Q: The target is a Dabb family protein from Anaerolineae: MIRHVVLLKFKPEASAAERDDLVKMLGQLAHDVETVRELSVGVDFDGSARACDLALIVDFDDREGLNTYAVHPMHIPVKKRIGELCEGVYVVDYELA

The starting design is an 83-residue minibinder: QLTAREGVDILAEIAEAAIEEAERGDAEEVAERFKEYEYEMSEYVIAQIRRERLDPETRRRIIRRMTAIMLEVAERLGENDRI

A model of the two together, with the target as the first chain:
Amino acid sequence: MIRHVVLLKFKPEASAAERDDLVKMLGQLAHDVETVRELSVGVDFDGSARACDLALIVDFDDREGLNTYAVHPMHIPVKKRIGELCEGVYVVDYELA
Amino acid sequence: QLTAREGVDILAEIAEAAIEEAERGDAEEVAERFKEYEYEMSEYVIAQIRRERLDPETRRRIIRRMTAIMLEVAERLGENDRI
């Protein structure tokens, strides 16, 4: 099983409404991409100096599922929107025992 | 105006041409150009699927075909943006 972890930092000019929309778009990926086994999206509540703004955690059965997700047509508009709204994108992929 | 299936047919032709162009030596630049086209074509095909009111099975087949094309491009051009 593969866990895909993404941390995002919004650009200062990203509005509250735009941020909320992106969170909803990320959540919708669980319904749109068949290889997603589990998905969690959450917004940082603390805002500390080291904090990012939101986290996306997605689980897949295997690397093929992750690769399918990476290029999935329903994911493409979401990736485009991340590029427009975010200045920081940080990723870790690892296997679950 | 193209149907969803016609849009995927065109995407397949453009992907093949991109792979051939990349093999002639400028894979990184070709990959960047293809990514922008991929974004636009994905939005177009998804919109057409909705307009045509395609049944779930037909929609799934079209999306799987698009995914297969994009996986081949990612493999051949060495580009994969995992977000």

How does it sit?

A: Every structure and binding outcome here comes from computation, not experiment. The binder's second and third helices lie against a helical stretch of the target around V71, P73 and I76. The binder's tail reaches toward the target's strands, ending in I83.

Q: Binder N80, in that tail, grazes target N67, A70 and V71. Judge the N80→S variant: does predicted binding drop?

A: No, it holds steady. Serine hydrogen-bonds to target K79, but with no net benefit, so the parent sequence keeps asparagine.

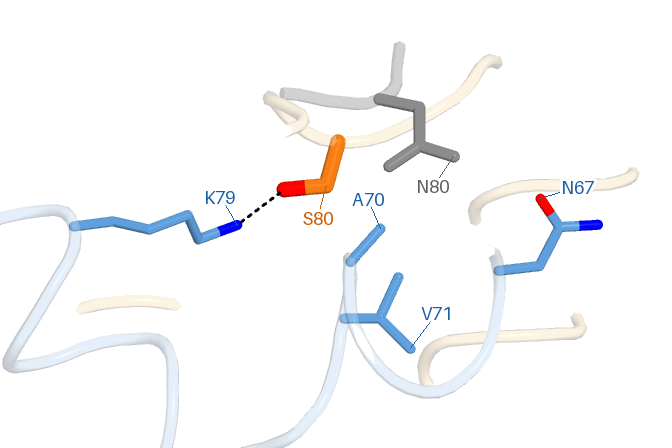
N80→S near target N67, A70, V71 and K79, with the old side chain gray, the new one orange and target residues blue. Throughout, dashed lines are the polar contacts of just the one model drawn; the description keeps to bonds found in a majority of the models.

Q: Binder E38, in the second helix, rests on target I76. What's the verdict on E38→D?

A: Neutral: predicted binding is unchanged. The shorter aspartate only brushes I76, suggesting that this contact contributes little. Glutamate stays.

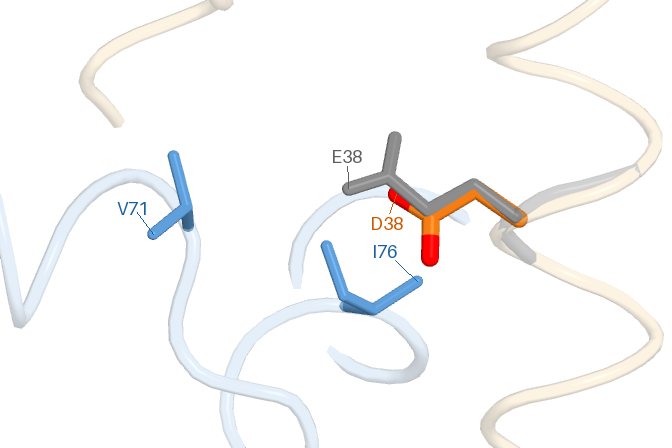
E38→D beside target V71 and I76.

Q: Binder R50, further along that helix, skims target M74. Is R50→Y predicted to be a stronger binder than the parent sequence, or a weaker one?

A: Neither. Tyrosine makes equally slight contact, so the position looks peripheral. The mutation isn't kept.

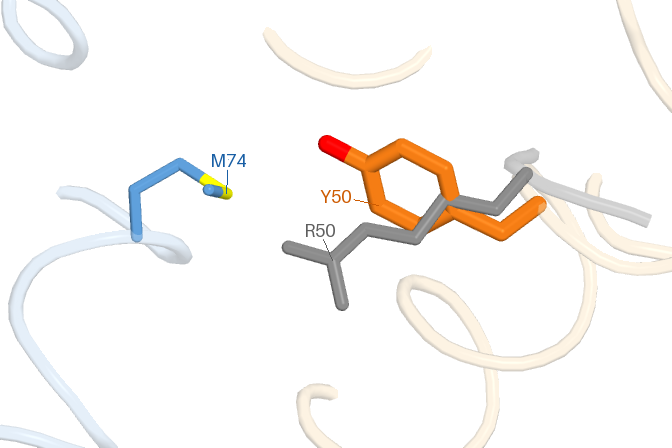
R50→Y beside target M74.

Q: Binder E43 forms a salt bridge with target K80, and binder L71 leans on target N67 and V71. Binder I83 nestles against target K79, I82 and V89, its backbone hydrogen-bonded to target H4 and Y69. Briefly: E43→N/L71→Q/I83→R and predicted binding?

A: Impairs it severely, and the trial is discarded. The binder can't be placed reliably. Losing a charge pair and two hydrophobic side chains could explain that, but their shares can't be separated.

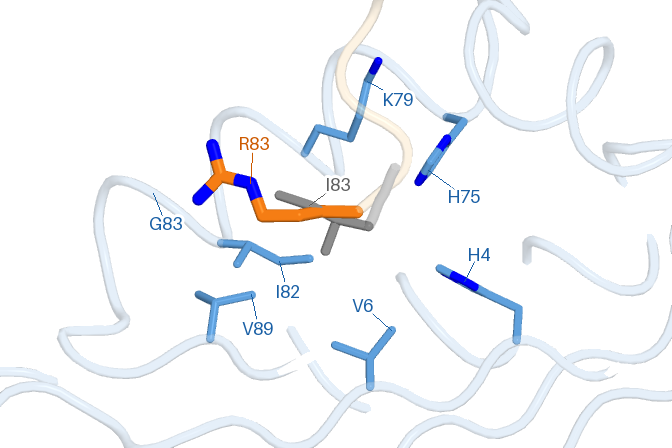
I83→R among target H4, K79, I82 and V89.

Q: The backbone of binder D81, in the tail, hydrogen-bonds to target K79. Would D81→F be expected to bind more weakly than the parent sequence, or more strongly?

A: More weakly, most likely, so aspartate stays. The variant's placement is uncertain, leaving no contacts to interpret. An acid may simply suit the nearby lysine better than a bulky ring does.

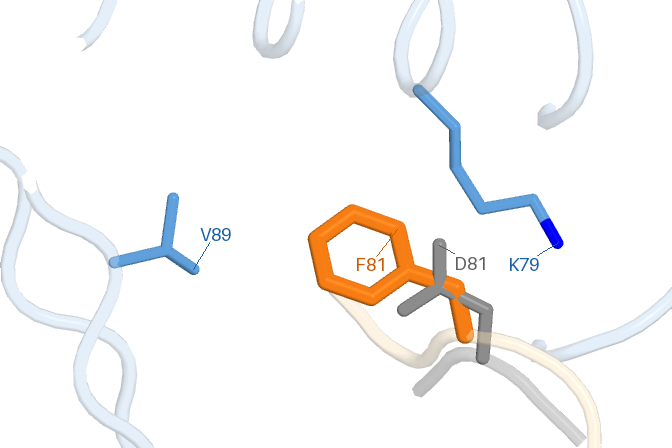
D81→F near target K79 and V89.

Q: Binder I46, in the second helix, sits against target P73 and M74. Judge I46→E: does modelled binding drop?

A: Yes, it drops, and the mutation is rejected. Glutamate keeps M74 but loses P73. A charged group is probably a poor match for this nonpolar patch.

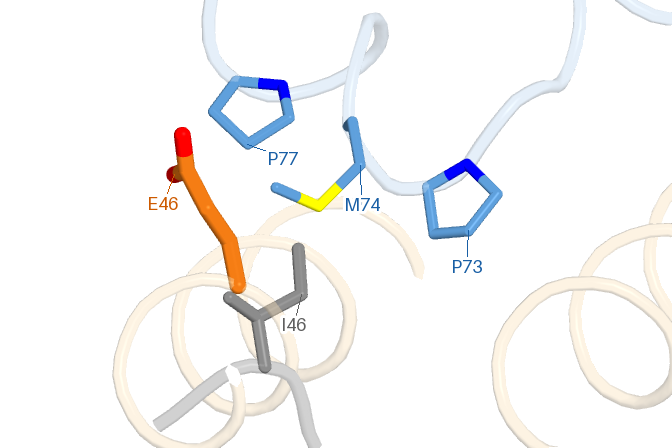
I46→E beside target P73, M74 and P77.

Q: Binder I83 still lies against target K79, I82 and V89. What's the verdict on I83→K alone?

A: Unfavourable, with weaker predicted binding. Lysine only grazes target H75 and K79, and the backbone hydrogen bonds to target H4 and Y69 disappear. A nonpolar side chain seems to hold the tail in place, so isoleucine stays.

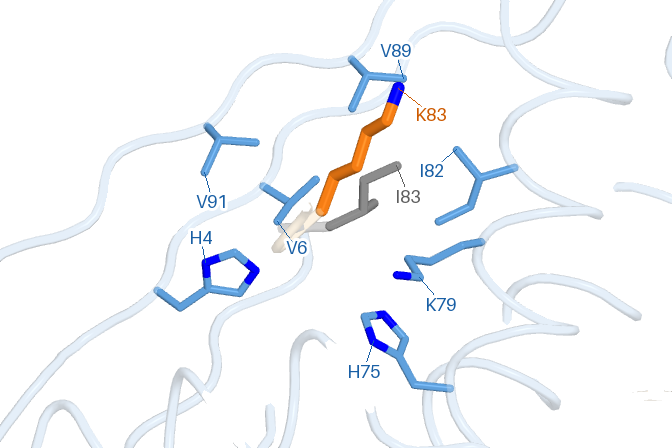
I83→K among target H4, H75, K79, I82 and V89.

Q: Binder R64, in the third helix, makes a salt bridge with target E34. Which better describes R64→E in the predictions: stronger than the parent sequence, or weaker?

A: Neither; it comes out equivalent. Glutamate finds no lasting partner, which suggests the bridge is dispensable. Arginine is retained.

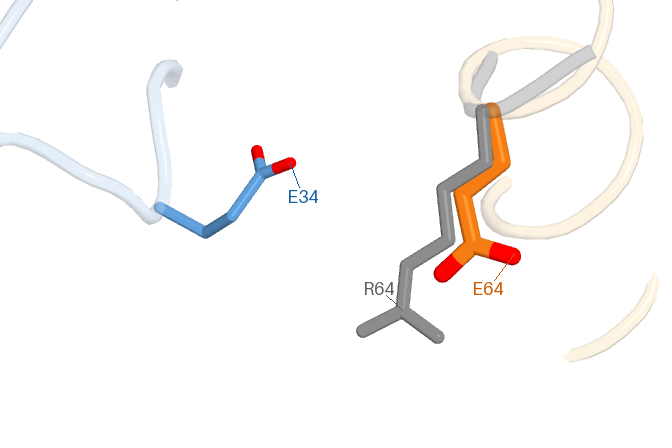
R64→E near target E34.

Q: Binder L71 contacts target N67 and V71, and binder A74 just reaches that valine. Binder R82 touches target L66 and A70 and hydrogen-bonds to N67. Briefly: L71→K/A74→G/R82→V and expected binding?

A: Impairs it, so none is kept. The lysine gains a salt bridge to target E64 and a hydrogen bond to target T68, the glycine loses contact, and the new valine meets target H4, Y69 and A70. Glycine might loosen the helix, but no single mutation can be blamed.

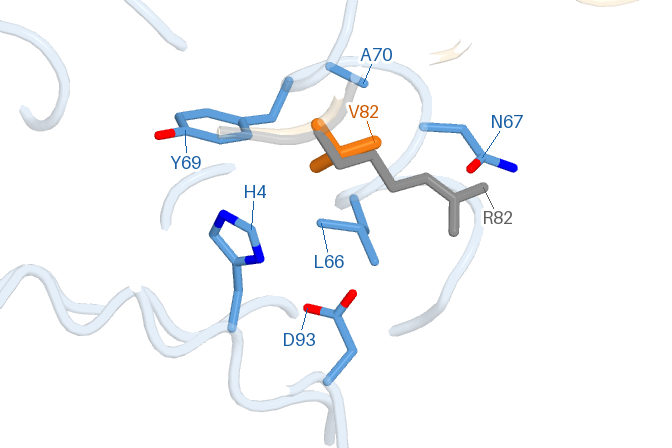
R82→V among target H4, L66, N67, Y69 and A70.

Q: Binder E38 touches target I76, binder E43 pairs with target K80, and binder M70 covers target V71 and P73. Would E38→F/E43→D/M70→F be predicted to bind more weakly, or more strongly?

A: Much more weakly, and the parent sequence stands. No dependable binding arrangement emerges. Two new rings might crowd the target's helical surface, though that is conjecture.

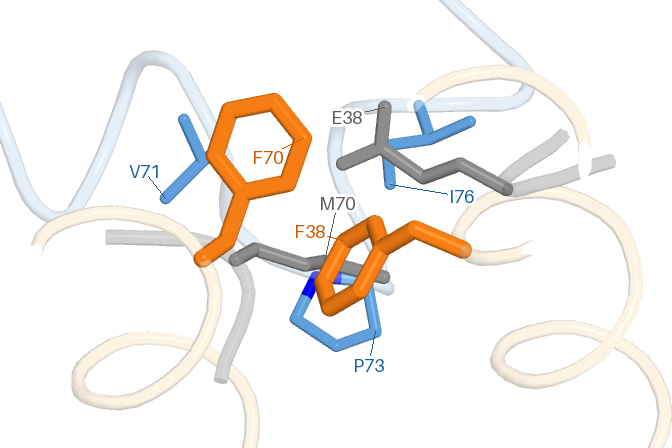
E38→F and M70→F near target V71, P73 and I76.

Q: Back to binder I46, against target P73 and M74. Judge I46→L: does computed binding drop?

A: No, it climbs. Leucine keeps both contacts and adds target P77, while binder I63 picks up target M74. Branching further from the backbone probably fits this nonpolar patch better. This variant becomes the parent sequence.

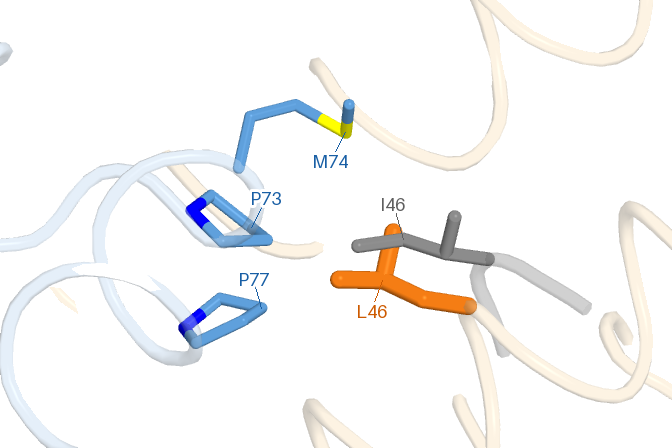
I46→L beside target P73, M74 and P77.

Q: In the parent sequence, binder S42 touches target I76, binder E43 pairs with target K80, and binder A74 skims target V71. What's the verdict on S42→Y/E43→D/A74→L?

A: Unfavourable: predicted binding weakens, and all three are dropped. Tyrosine meets target P73 and I76 and hydrogen-bonds to the backbone of target V71. Aspartate keeps the bridge, and the new leucine reaches target N67 and V71. But binder L46 and I63 both lose target M74, so added bulk may shift the helices.

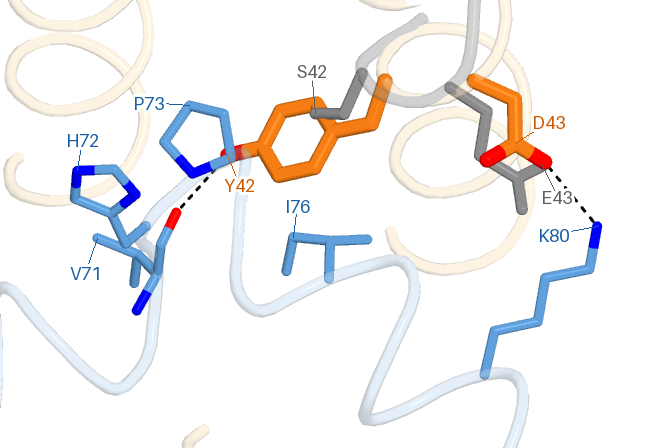
S42→Y and E43→D near target V71, P73, I76 and K80.

Q: Binder E38 now grazes target V71, binder M70 covers target V71 and P73, and binder I83 lies against target K79, I82 and V89. Is E38→S/M70→L/I83→V a stronger predicted binder than the parent sequence, or a weaker one?

A: A stronger one, and all three carry forward. Serine brushes target I76, leucine keeps methionine's partners, and valine holds target K79 and I82. Binder Y39 gains a hydrogen bond to K79. Compact nonpolar side chains may settle in more easily, but the contacts don't reveal which mutation helps.

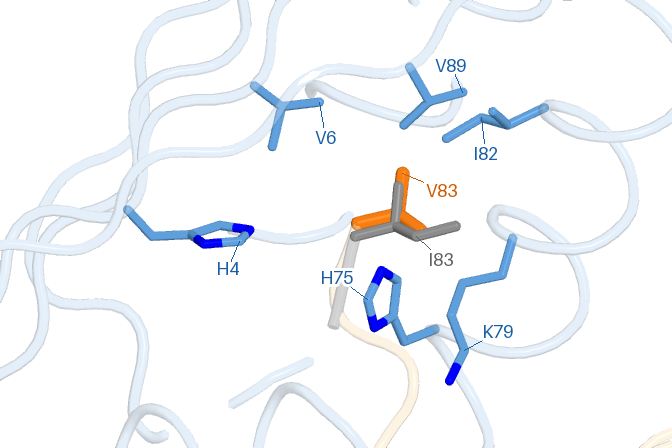
I83→V among target H4, H75, K79, I82 and V89.

Q: Binder S38 and R64 only just reach target I76 and E34, respectively, and binder N80 rests on target A70. Briefly: S38→E/R64→F/N80→Y and predicted binding?

A: No real effect, so the parent sequence stays. Glutamate leans on I76, phenylalanine finds no steady partner, and tyrosine lies against target N67 and V71. Binder Y39 loses its hydrogen bond, so gains and losses may cancel.

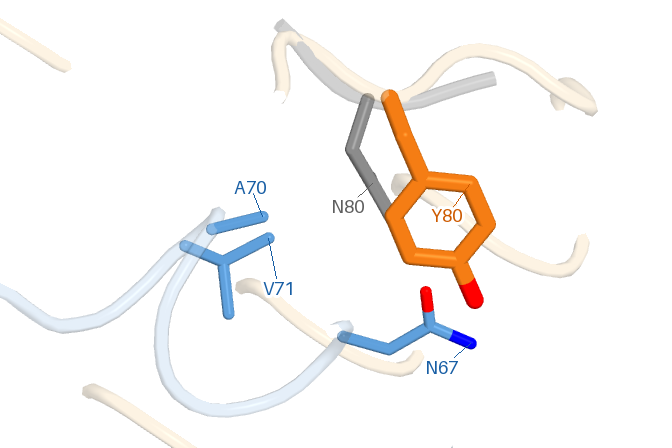
N80→Y beside target N67, A70 and V71.

Q: Binder E43 lies along target K80 and forms a salt bridge with it. Would E43→N alone be expected to bind more weakly, or more strongly?

A: More weakly, most likely, so it is rejected. Asparagine merely brushes target P77, and binder L46 loses that proline. This short polar side chain seems to replace neither glutamate's charge nor its packing.

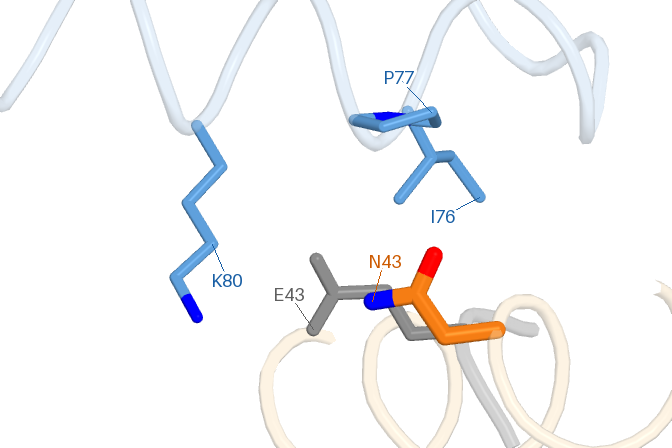
E43→N near target I76, P77 and K80.

Q: Take the same glutamate, paired with target K80. Judge E43→L: does predicted binding drop?

A: No, it holds steady. Leucine spreads across target I76, P77 and K80, so nonpolar contact apparently compensates for the lost salt bridge. The parent sequence keeps glutamate.

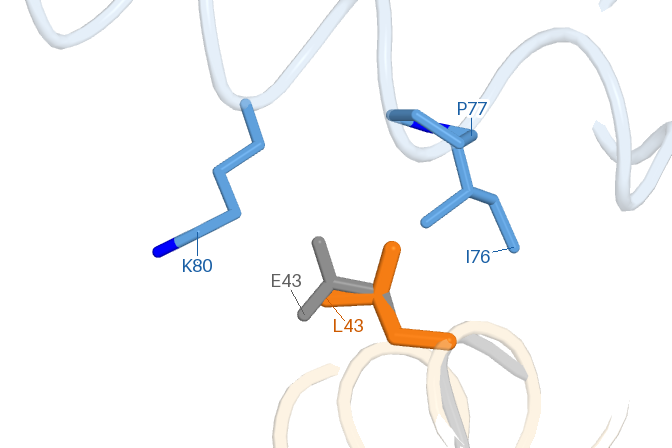
E43→L against target I76, P77 and K80.

Q: Binder S42, in the second helix, touches target I76. What's the verdict on S42→V alone?

A: Strongly favourable: predicted binding improves by a large margin. Valine contacts both target P73 and I76, and binder D81 gains a salt bridge to target K79. A compact hydrophobic group probably fills the space between proline and isoleucine better than serine's hydroxyl. This becomes the parent sequence.

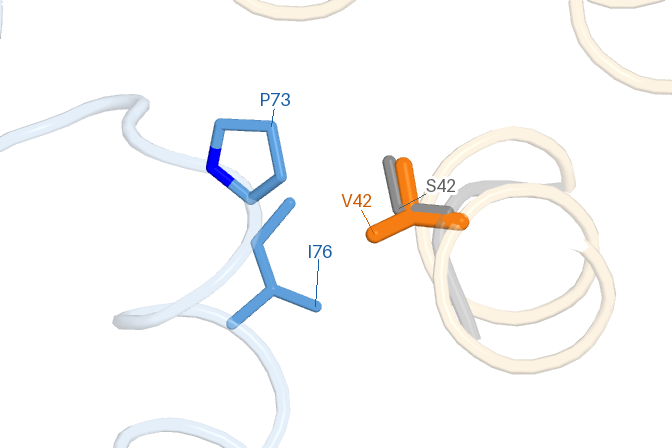
S42→V against target P73 and I76.

Q: Binder R82, in the tail, hydrogen-bonds to target N67 and touches target A70. Which better describes R82→K in the predictions: stronger, or weaker?

A: Neither; it is about equal. Lysine keeps A70 but loses the hydrogen bond, which therefore seems to matter little. Arginine stays.

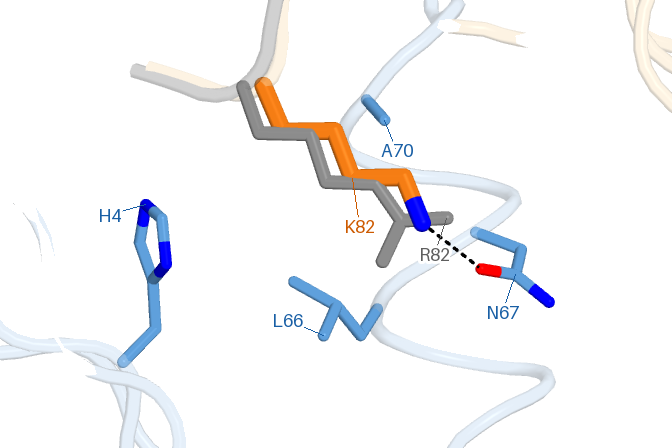
R82→K near target H4, L66, N67 and A70.

Q: Which design is best overall?

A: The one carrying E38→S/S42→V/I46→L/M70→L/I83→V, with a confidently modelled interface and far better predicted binding than the start: QLTAREGVDILAEIAEAAIEEAERGDAEEVAERFKEYSYEMVEYVLAQIRRERLDPETRRRIIRRMTAILLEVAERLGENDRV

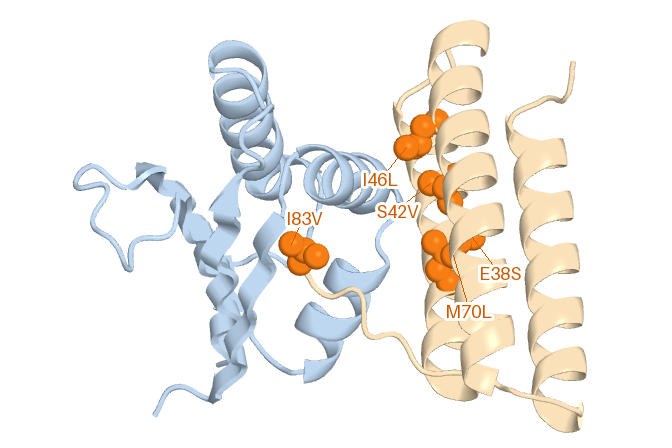
The whole final complex, with the target pale blue, the binder pale orange and side chains that differ from the start as orange spheres.

Q: What does this target want from a binder?

A: The predictions favour compact hydrophobic side chains over the target's V71, P73, M74, I76 and P77. The clearest cases are valine at binder position 42 and leucine at 46, accompanied by binder Y39, I63, M66, L70 and L71. Binder position 43 does well with either glutamate to pair with target K80 or leucine to lie against it. In the tail, they favour aspartate at 81 beside target K79, and valine or isoleucine at 83 against target I82 and V89.

Binder positions 38, 50, 64 and 80 look tolerant of the changes tried. The predictions argue against glutamate at 46, asparagine at 43, phenylalanine at 81 and a positive charge at 83. Aromatic rings at 42 or 70 are also suspect, though they appear only alongside other mutations.